# Designing a minibinder for a ParB/Sulfiredoxin domain

Target, a ParB/Sulfiredoxin domain-containing protein from Rhodospirillales (possibly a single domain of it): MGIRLEERDLLDVAVEHGLKDYPFWAGAERRITDADIDRALAEERLIAPDDNRDPNTPMSAEEHAARVAWLVRHGDFRRMNLVFRNGRLCDGNHRFAACLYAGIERIRCVFMETDTVQAAAAA

Starting binder, 68 residues: SVEILEEIVEILEESLKNGVENPEKMQEFVKEYMEYLKKAYKKGKITKEKLEELLETLEEILKALKNQ

Predicted structure:
């Protein structure tokens, strides 16, 4: 089992992990676009991470864009991080989208490689 | 180094602040990192006091993830 903390070029880490565009969230009706984020920012439609939401109701594409917009407006890009487990993005899909939208070039990444039994089972 | 291990805990705290998309995957990550820290202690890489400090923070993170 290994763990690494690395500052990475956003586009390089995206290519390595298949994140070449805005994420497609399960339950959303479509992928978000720059225009969706632009509109959320212009309309001040921002959804903070700690907003009380029913976890059983999937977020729409516009709601995901509003969450990304919140990060763009209020997030600290110097403290945004991506968390990978066994080569897959475990956390940070909204942060990745915010960085991509804002043109952030570098991001801190945590990579954890766990017991090969778990990784083998996933294959 | 101890500094890197502390920084990763801070990163996990920031993940909560910035929104956790998949709490179940993050719970697995946190639990596995707690085991990594216990092994680091057994190998003499961190003190017992530092291990207890980091585990306490990780338990709080884990509780927050379970409440989502």
């Amino acid at each position: 089992m290994g763990i690494r903390l690395e500052e990475r070029d956003l586009l390089d880490v995206a290519v390595e992990h298949g994140l070449k565009d805005y994420p497609f969230w399960a339950g959303a009706e479509r992928r978000i676009t720059d225009a969706d984020i632009d509109r959320a920012l212009a309309e001040e439609r921002l959804i903070a991470p700690d907003d009380n939401r029913d976890p059983n109701t999937p977020m729409s594409a516009e709601e995901h864009a509003a969450r990304v917009a919140w990060l763009v407006r209020h997030g600290d890009f110097r403290r945004m991080n991506l968390v990978f487990r066994n080569g897959r993005l475990c956390d940070g899909n909204h942060r990745f989208a915010a960085c991509l939208y804002a043109g952030i070039e570098r991001i801190r990444c945590v990579f954890m490689e766990t017991d090969t039994v778990q990784a083998a089972a996933a294959a | 180094s101890v500094e890197i291990l502390e920084e990763i805990v801070e990163i996990l705290e920031e993940s909560l602040k910035n929104g956790v998309e998949n709490p179940e995957k993050m719970q697995e990550f946190v639990k596995e990192y707690m085991e990594y820290l216990k092994k680091a202690y057994k190998k003499g890489k961190i003190t017992k006091e530092k291990l207890e400090e980091l585990l306490e923070t990780l338990e709080e993170i884990l509780k927050a993830l379970k409440n989502q």

The binder's first two helices lie against target strands bearing I3, L5, V83, V110 and M112, a hydrophobic surface bordered by R79, R85 and R108. The loop between these helices meets target residues D91 to R95. All structures here, and every gain, loss or lack of change, are computational estimates rather than measurements. Each step edits the current lead, initially the starting binder, and is compared with it.

## The target's strand surface

Step 1, M26F/F29M, comes out behind in the prediction. In binder helix 2, M26 rests against target D91, while F29 covers target V83, V110 and M112. The variant has no reliable modelled position on the target, so neither edit can be singled out.

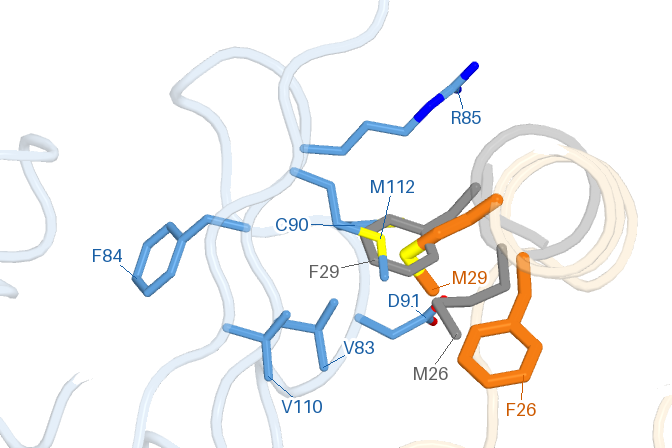
M26F/F29M near target V83, D91, V110 and M112, with old side chains in gray, new ones in orange and target residues in blue. Only one of the repeated predictions is pictured each time, with dashes for its possible hydrogen bonds; only those that persist from model to model count as bonds in the text.

In step 2, E7D leaves predicted binding essentially unchanged. The shorter acid in helix 1 still touches target L5 and forms a salt bridge with target R108, suggesting that either length serves. E7 stays.

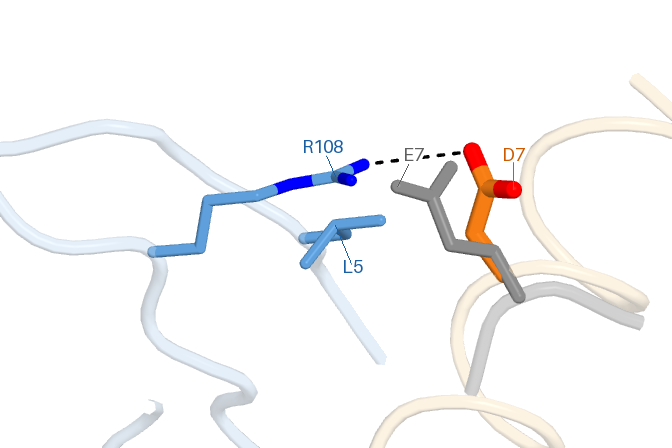
E7D beside target L5 and R108.

Predicted binding is reduced by E28K/F29M in step 3. Binder E28 pairs with target R85, which a lysine could repel, and the ring at position 29 is again removed. The modelled complex is too uncertain to test either explanation.

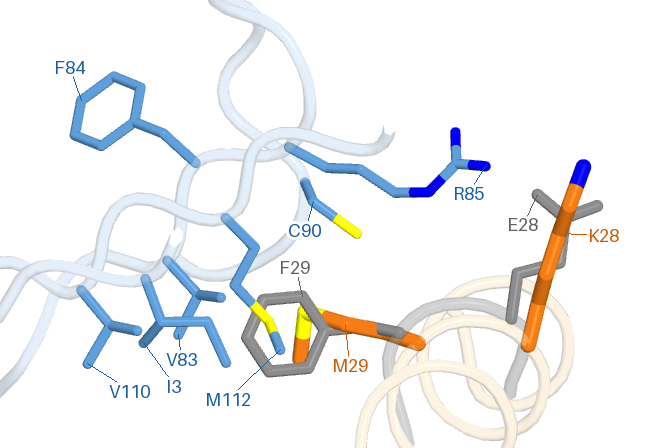
E28K/F29M near target V83, R85, V110 and M112.

Step 4, F29L/E32H, falls far behind in the prediction. Besides shrinking F29, it removes a helix 2 acid that pairs with target R85 and leans on target M112. No dependable binding geometry emerges.

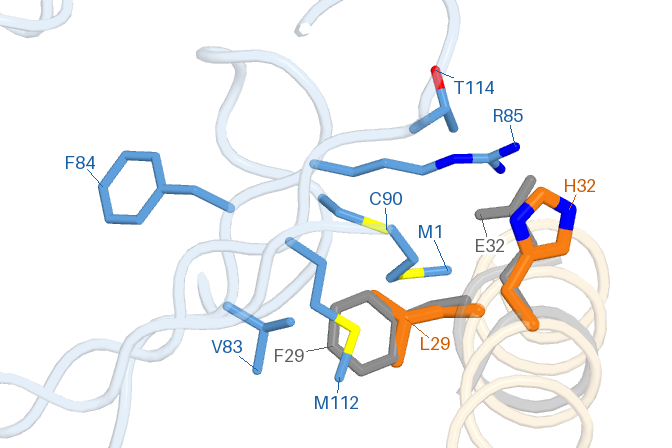
F29L/E32H near target V83, R85 and M112.

Step 5 makes F29L alone, and predicted binding is reduced. The leucine touches target R85 and M112 but loses V83 and V110, and binder E21 and E32 also lose contacts. Leucine apparently cannot cover the hydrophobic patch as the broad phenylalanine ring does.

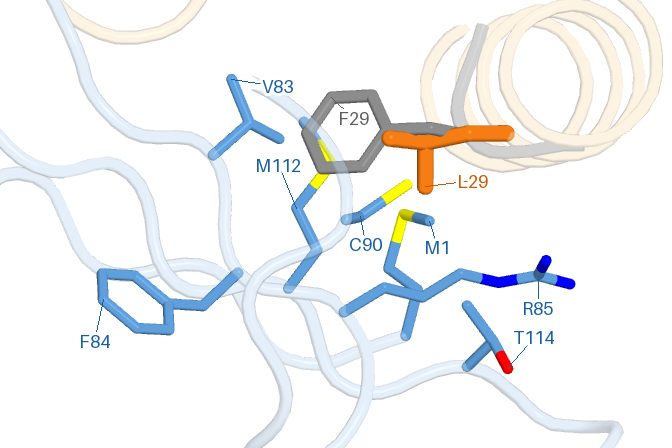
F29L among target V83, R85 and M112.

## The binder loop and the end of helix 1

With G19L/M26F in step 6, predicted binding is sharply reduced. The backbone of loop residue G19 hydrogen-bonds to target R95, and leucine may hinder a turn that glycine makes easily. This is tentative, since M26 also changes and the variant cannot be placed with confidence.

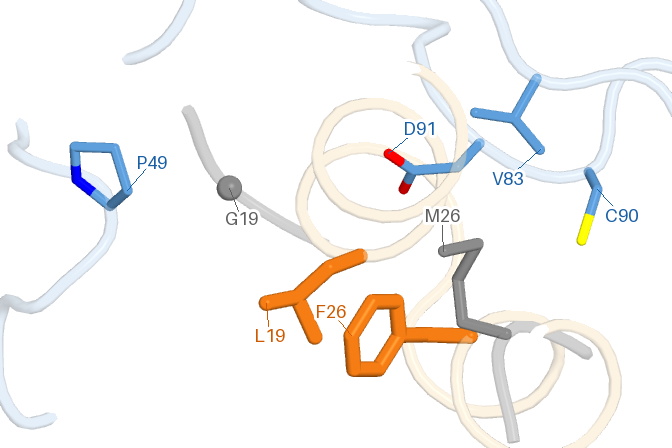
G19L/M26F laid onto the earlier design's pose, near target P49, V83, C90 and D91.

Step 7, V20F/E28D, comes out about level in the prediction. Binder F20 lies against target D91, which valine only grazed, while D28 gives up the salt bridge to target R85. Binder S15, N18 and G19 lose contacts with target R95, so gains and losses may cancel. The edits are dropped.

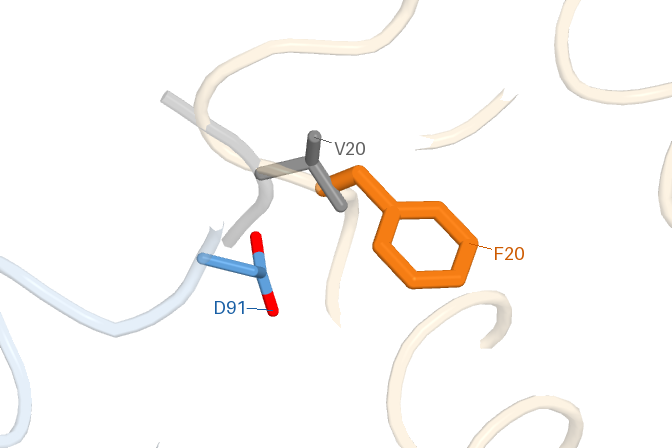
V20F beside target D91.

In step 8, K17E/N18Q comes out ahead in the prediction and becomes the current lead. Near the end of helix 1, K17 only brushed target P49, whereas E17 forms a salt bridge with target R79. Binder Q18 lies against target L71 and R95, as asparagine did. The charge reversal suits this basic edge, but its contribution is not isolated.

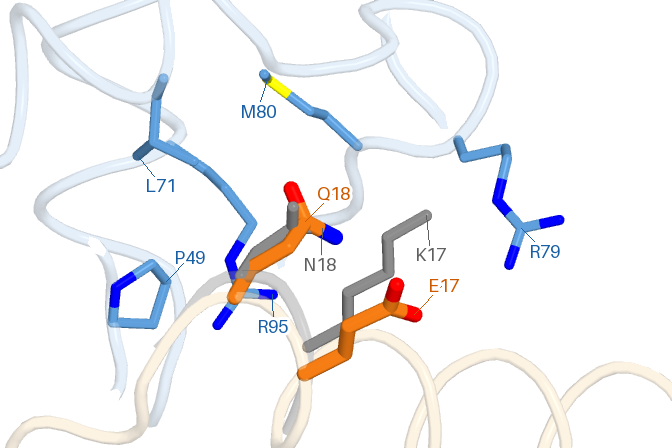
K17E/N18Q near target P49, L71, R79 and R95.

Step 9 introduces S15N. Predicted binding is improved, and the edit is kept. In helix 1, serine's hydrogen bond to target R95 gives way to packing by the larger amide. Some contacts elsewhere disappear, so the gain has no clear structural explanation.

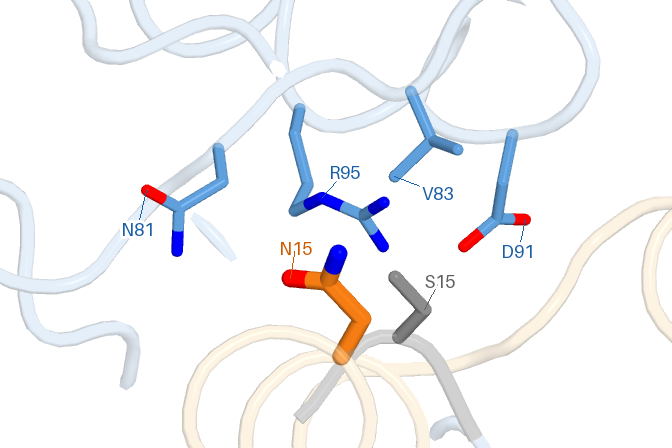
S15N near target N81 and R95.

## Helix contacts around target R79, R85 and M112

E14D/M26F, in step 10, comes out behind in the prediction. Binder D14 preserves the glutamate's salt bridge with target R79. Binder M26, however, fits against target V83, C90 and D91 in the current lead, whereas F26 scarcely reaches D91. A rigid ring may fit poorly here, although M26F is never tried alone.

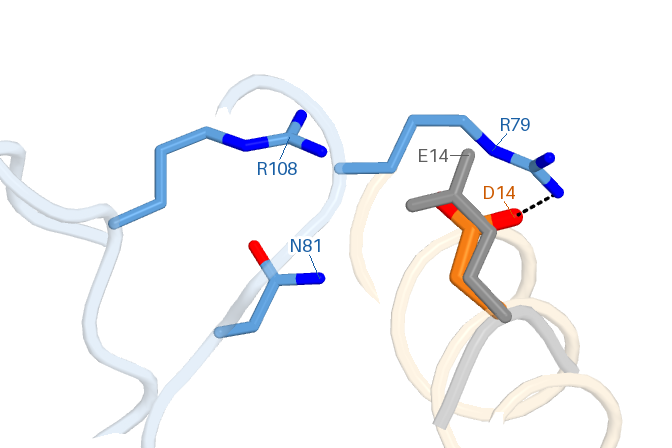
E14D near target R79, N81 and R108.

Predicted binding holds steady with E32D in step 11. Aspartate retains the salt bridge to target R85 and the packing against target M112 and T114, so acid length seems unimportant here. E32 stays.

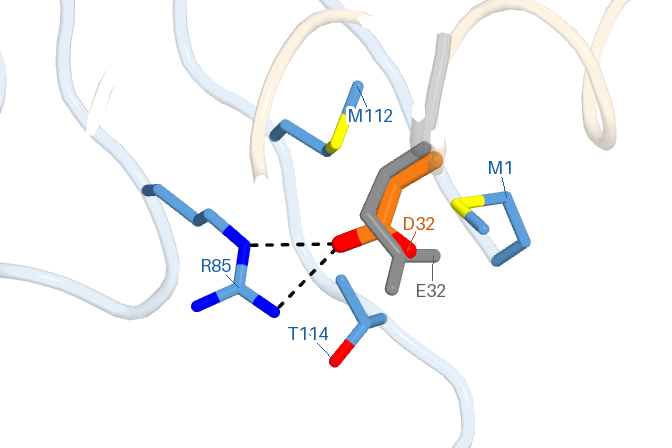
E32D beside target R85, M112 and T114.

Step 12, K25R/E28D, makes little difference to predicted binding and is not kept. In helix 2, arginine settles against target C90, which lysine only skimmed. Binder E28 is by now at the fringe of target R85, and D28 makes no lasting contact. Both positions appear peripheral.

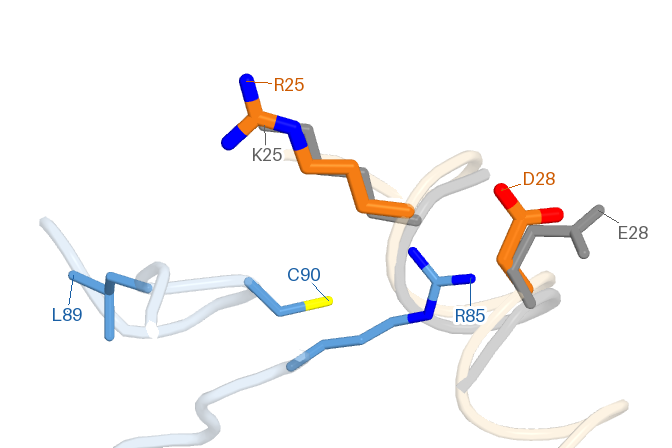
K25R/E28D near target R85, L89 and C90.

Step 13 brings N15K/F29Y, and predicted binding is greatly reduced. Lysine puts a positive charge where binder N15 meets target R95, and tyrosine adds a hydroxyl where F29 meets target V83 and M112. Either could be costly, but the model gives no trustworthy arrangement to inspect.

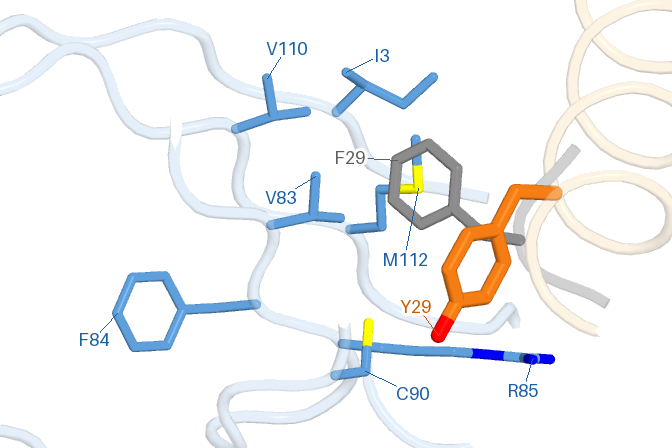
F29Y near target V83, V110 and M112.

Q18V/F29W comes out behind in the prediction in step 14. In the current lead, binder Q18 hydrogen-bonds to the backbone of target R79, which a valine side chain cannot do. Binder W29 spreads over target V83, C90, V110 and M112 and hydrogen-bonds to the target F84 backbone, yet binder E14, G19 and E21 lose polar contacts. The larger ring may shift the binder, or the missing amide may be responsible.

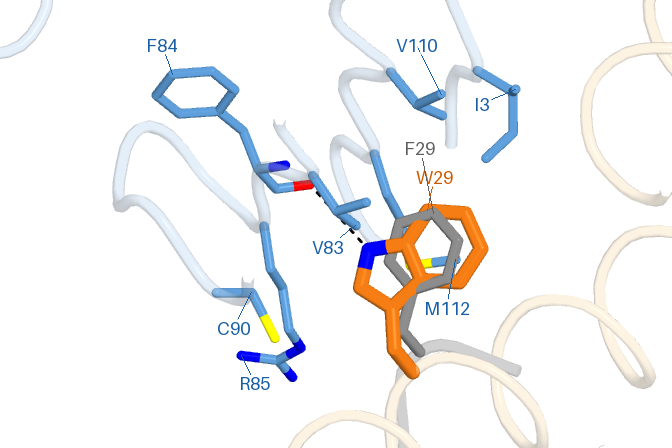
F29W among target V83, F84, C90, V110 and M112.

## The loop and its flanking helices

In step 15, predicted binding is improved by E14I/E21D, and both edits are carried forward. Binder I14 still lies against target R79, without the salt bridge. In the loop, E21 reached target W25 and N93. The shorter D21 instead hydrogen-bonds to the backbone of target G92, N93 and H94, and to the H94 side chain. Binder N22 also gains a backbone hydrogen bond with target D91. This close fit may outweigh the repulsion between D21 and target D91, though I14 could also contribute.

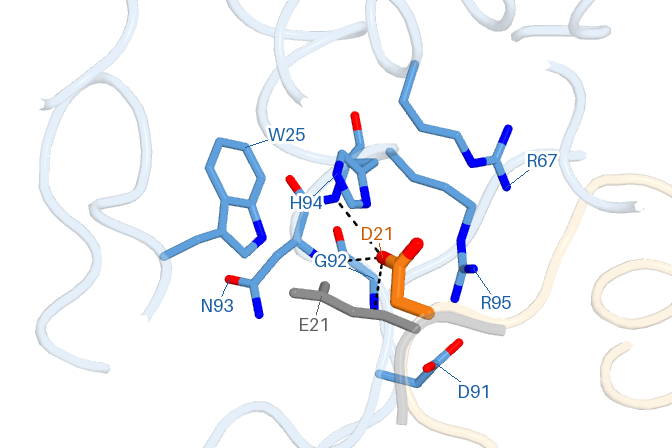
E21D near target W25, D91, G92, N93 and H94.

Step 16, I4V, leaves predicted binding about the same and is set aside. Both side chains, early in helix 1, make only glancing contact with target L5, so little is likely at stake.

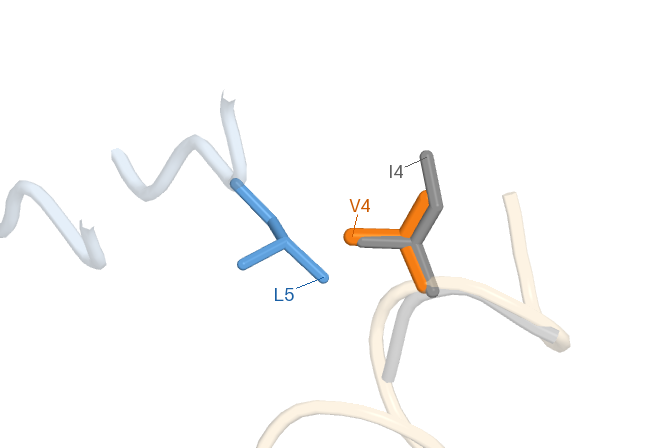
I4V beside target L5.

Predicted binding is essentially unchanged by I11V/E32D in step 17, and the current lead stands. In helix 1, valine keeps isoleucine's contacts with target N81 and V110 but not those with L5 and R108. Binder D32 still pairs with target R85, as E28 now does too. The smaller hydrophobic residue seems tolerated in this combination.

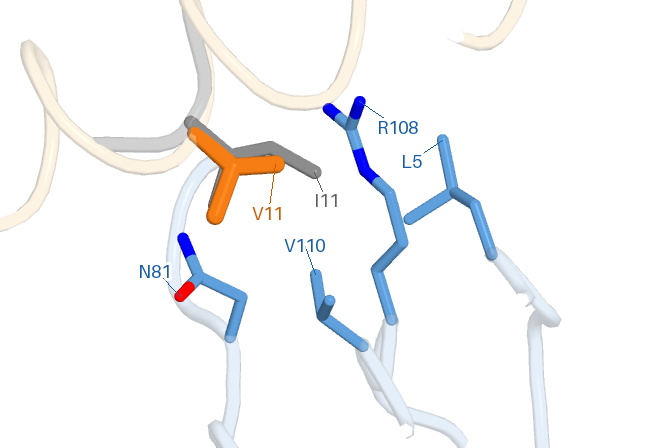
I11V among target L5, N81, R108 and V110.

Step 18, E28I/Y33F, comes out ahead in the prediction and becomes the current lead. Binder I28 stays at the margin of target R85, and F33 rests on target I3 just as tyrosine did. Both edits make helix 2 less polar, which may suit the hydrophobic surface, but the contacts do not account for the gain.

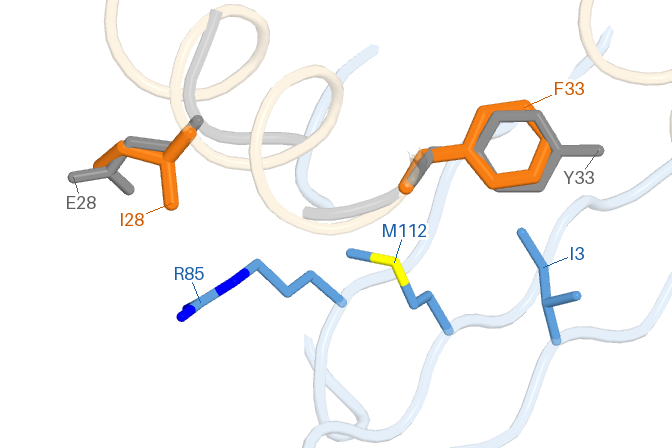
E28I/Y33F near target I3, R85 and M112.

In step 19, E17S/V20I leaves predicted binding unchanged and is not adopted. Binder S17 loses the salt bridge to target R79, while I20, like valine, hardly meets target D91. That salt bridge therefore appears dispensable in this setting.

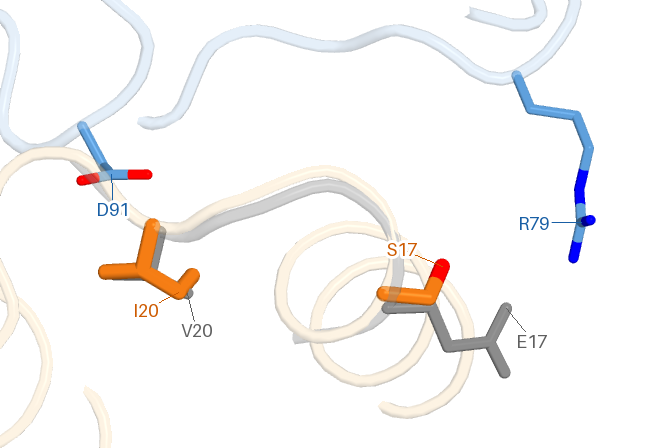
E17S/V20I near target R79 and D91.

## The assembled interface

The best design overall comes from step 18 and carries E14I/S15N/K17E/N18Q/E21D/E28I/Y33F. It is far ahead of the starting binder in the prediction, with a confidently modelled interface.

Final binder: SVEILEEIVEILEINLEQGVDNPEKMQIFVKEFMEYLKKAYKKGKITKEKLEELLETLEEILKALKNQ

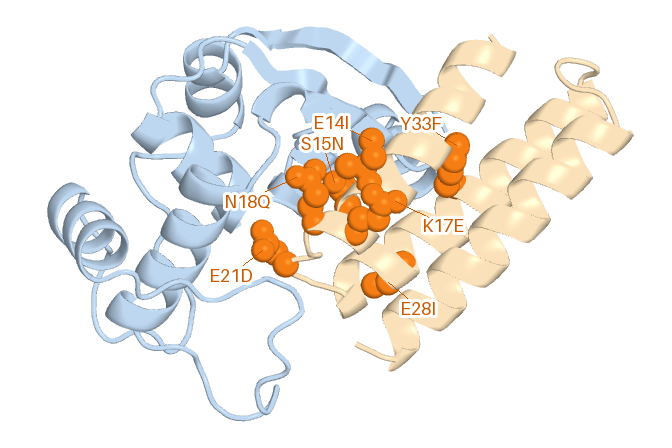
The final complex, with the target in pale blue, the binder in pale orange and side chains that differ from the start as orange spheres.

## What the target wants from a binder

The predictions favor hydrophobic cover for the target's strands. Binder F29 sits on target V83, C90, V110 and M112, with the flexible M26 alongside. Binder I8, I11, F33 and Y36 extend the cover toward target M1, I3 and L5.

Around this core, the favored design places acids at binder positions 7 and 32, facing target R108 and R85, and either glutamate or aspartate serves. Binder K39 pairs with target D115. Binder positions 14, 17 and 28 need not be acidic, despite the nearby arginines. Amides suit binder positions 15 and 18, which in the final model hydrogen-bond to target N81 and the D76 backbone. In the loop, the predictions favor keeping G19 beside target R95 and using the short acid D21 against the target's G92 to H94 backbone.

The predictions chiefly argue against replacing binder F29: every variant that does so falls behind, though only leucine is tried alone. On the weaker evidence of paired edits, they also disfavor phenylalanine at binder position 26, leucine at 19, valine at 18, histidine at 32, and lysine at 15 or 28, next to the target's arginines.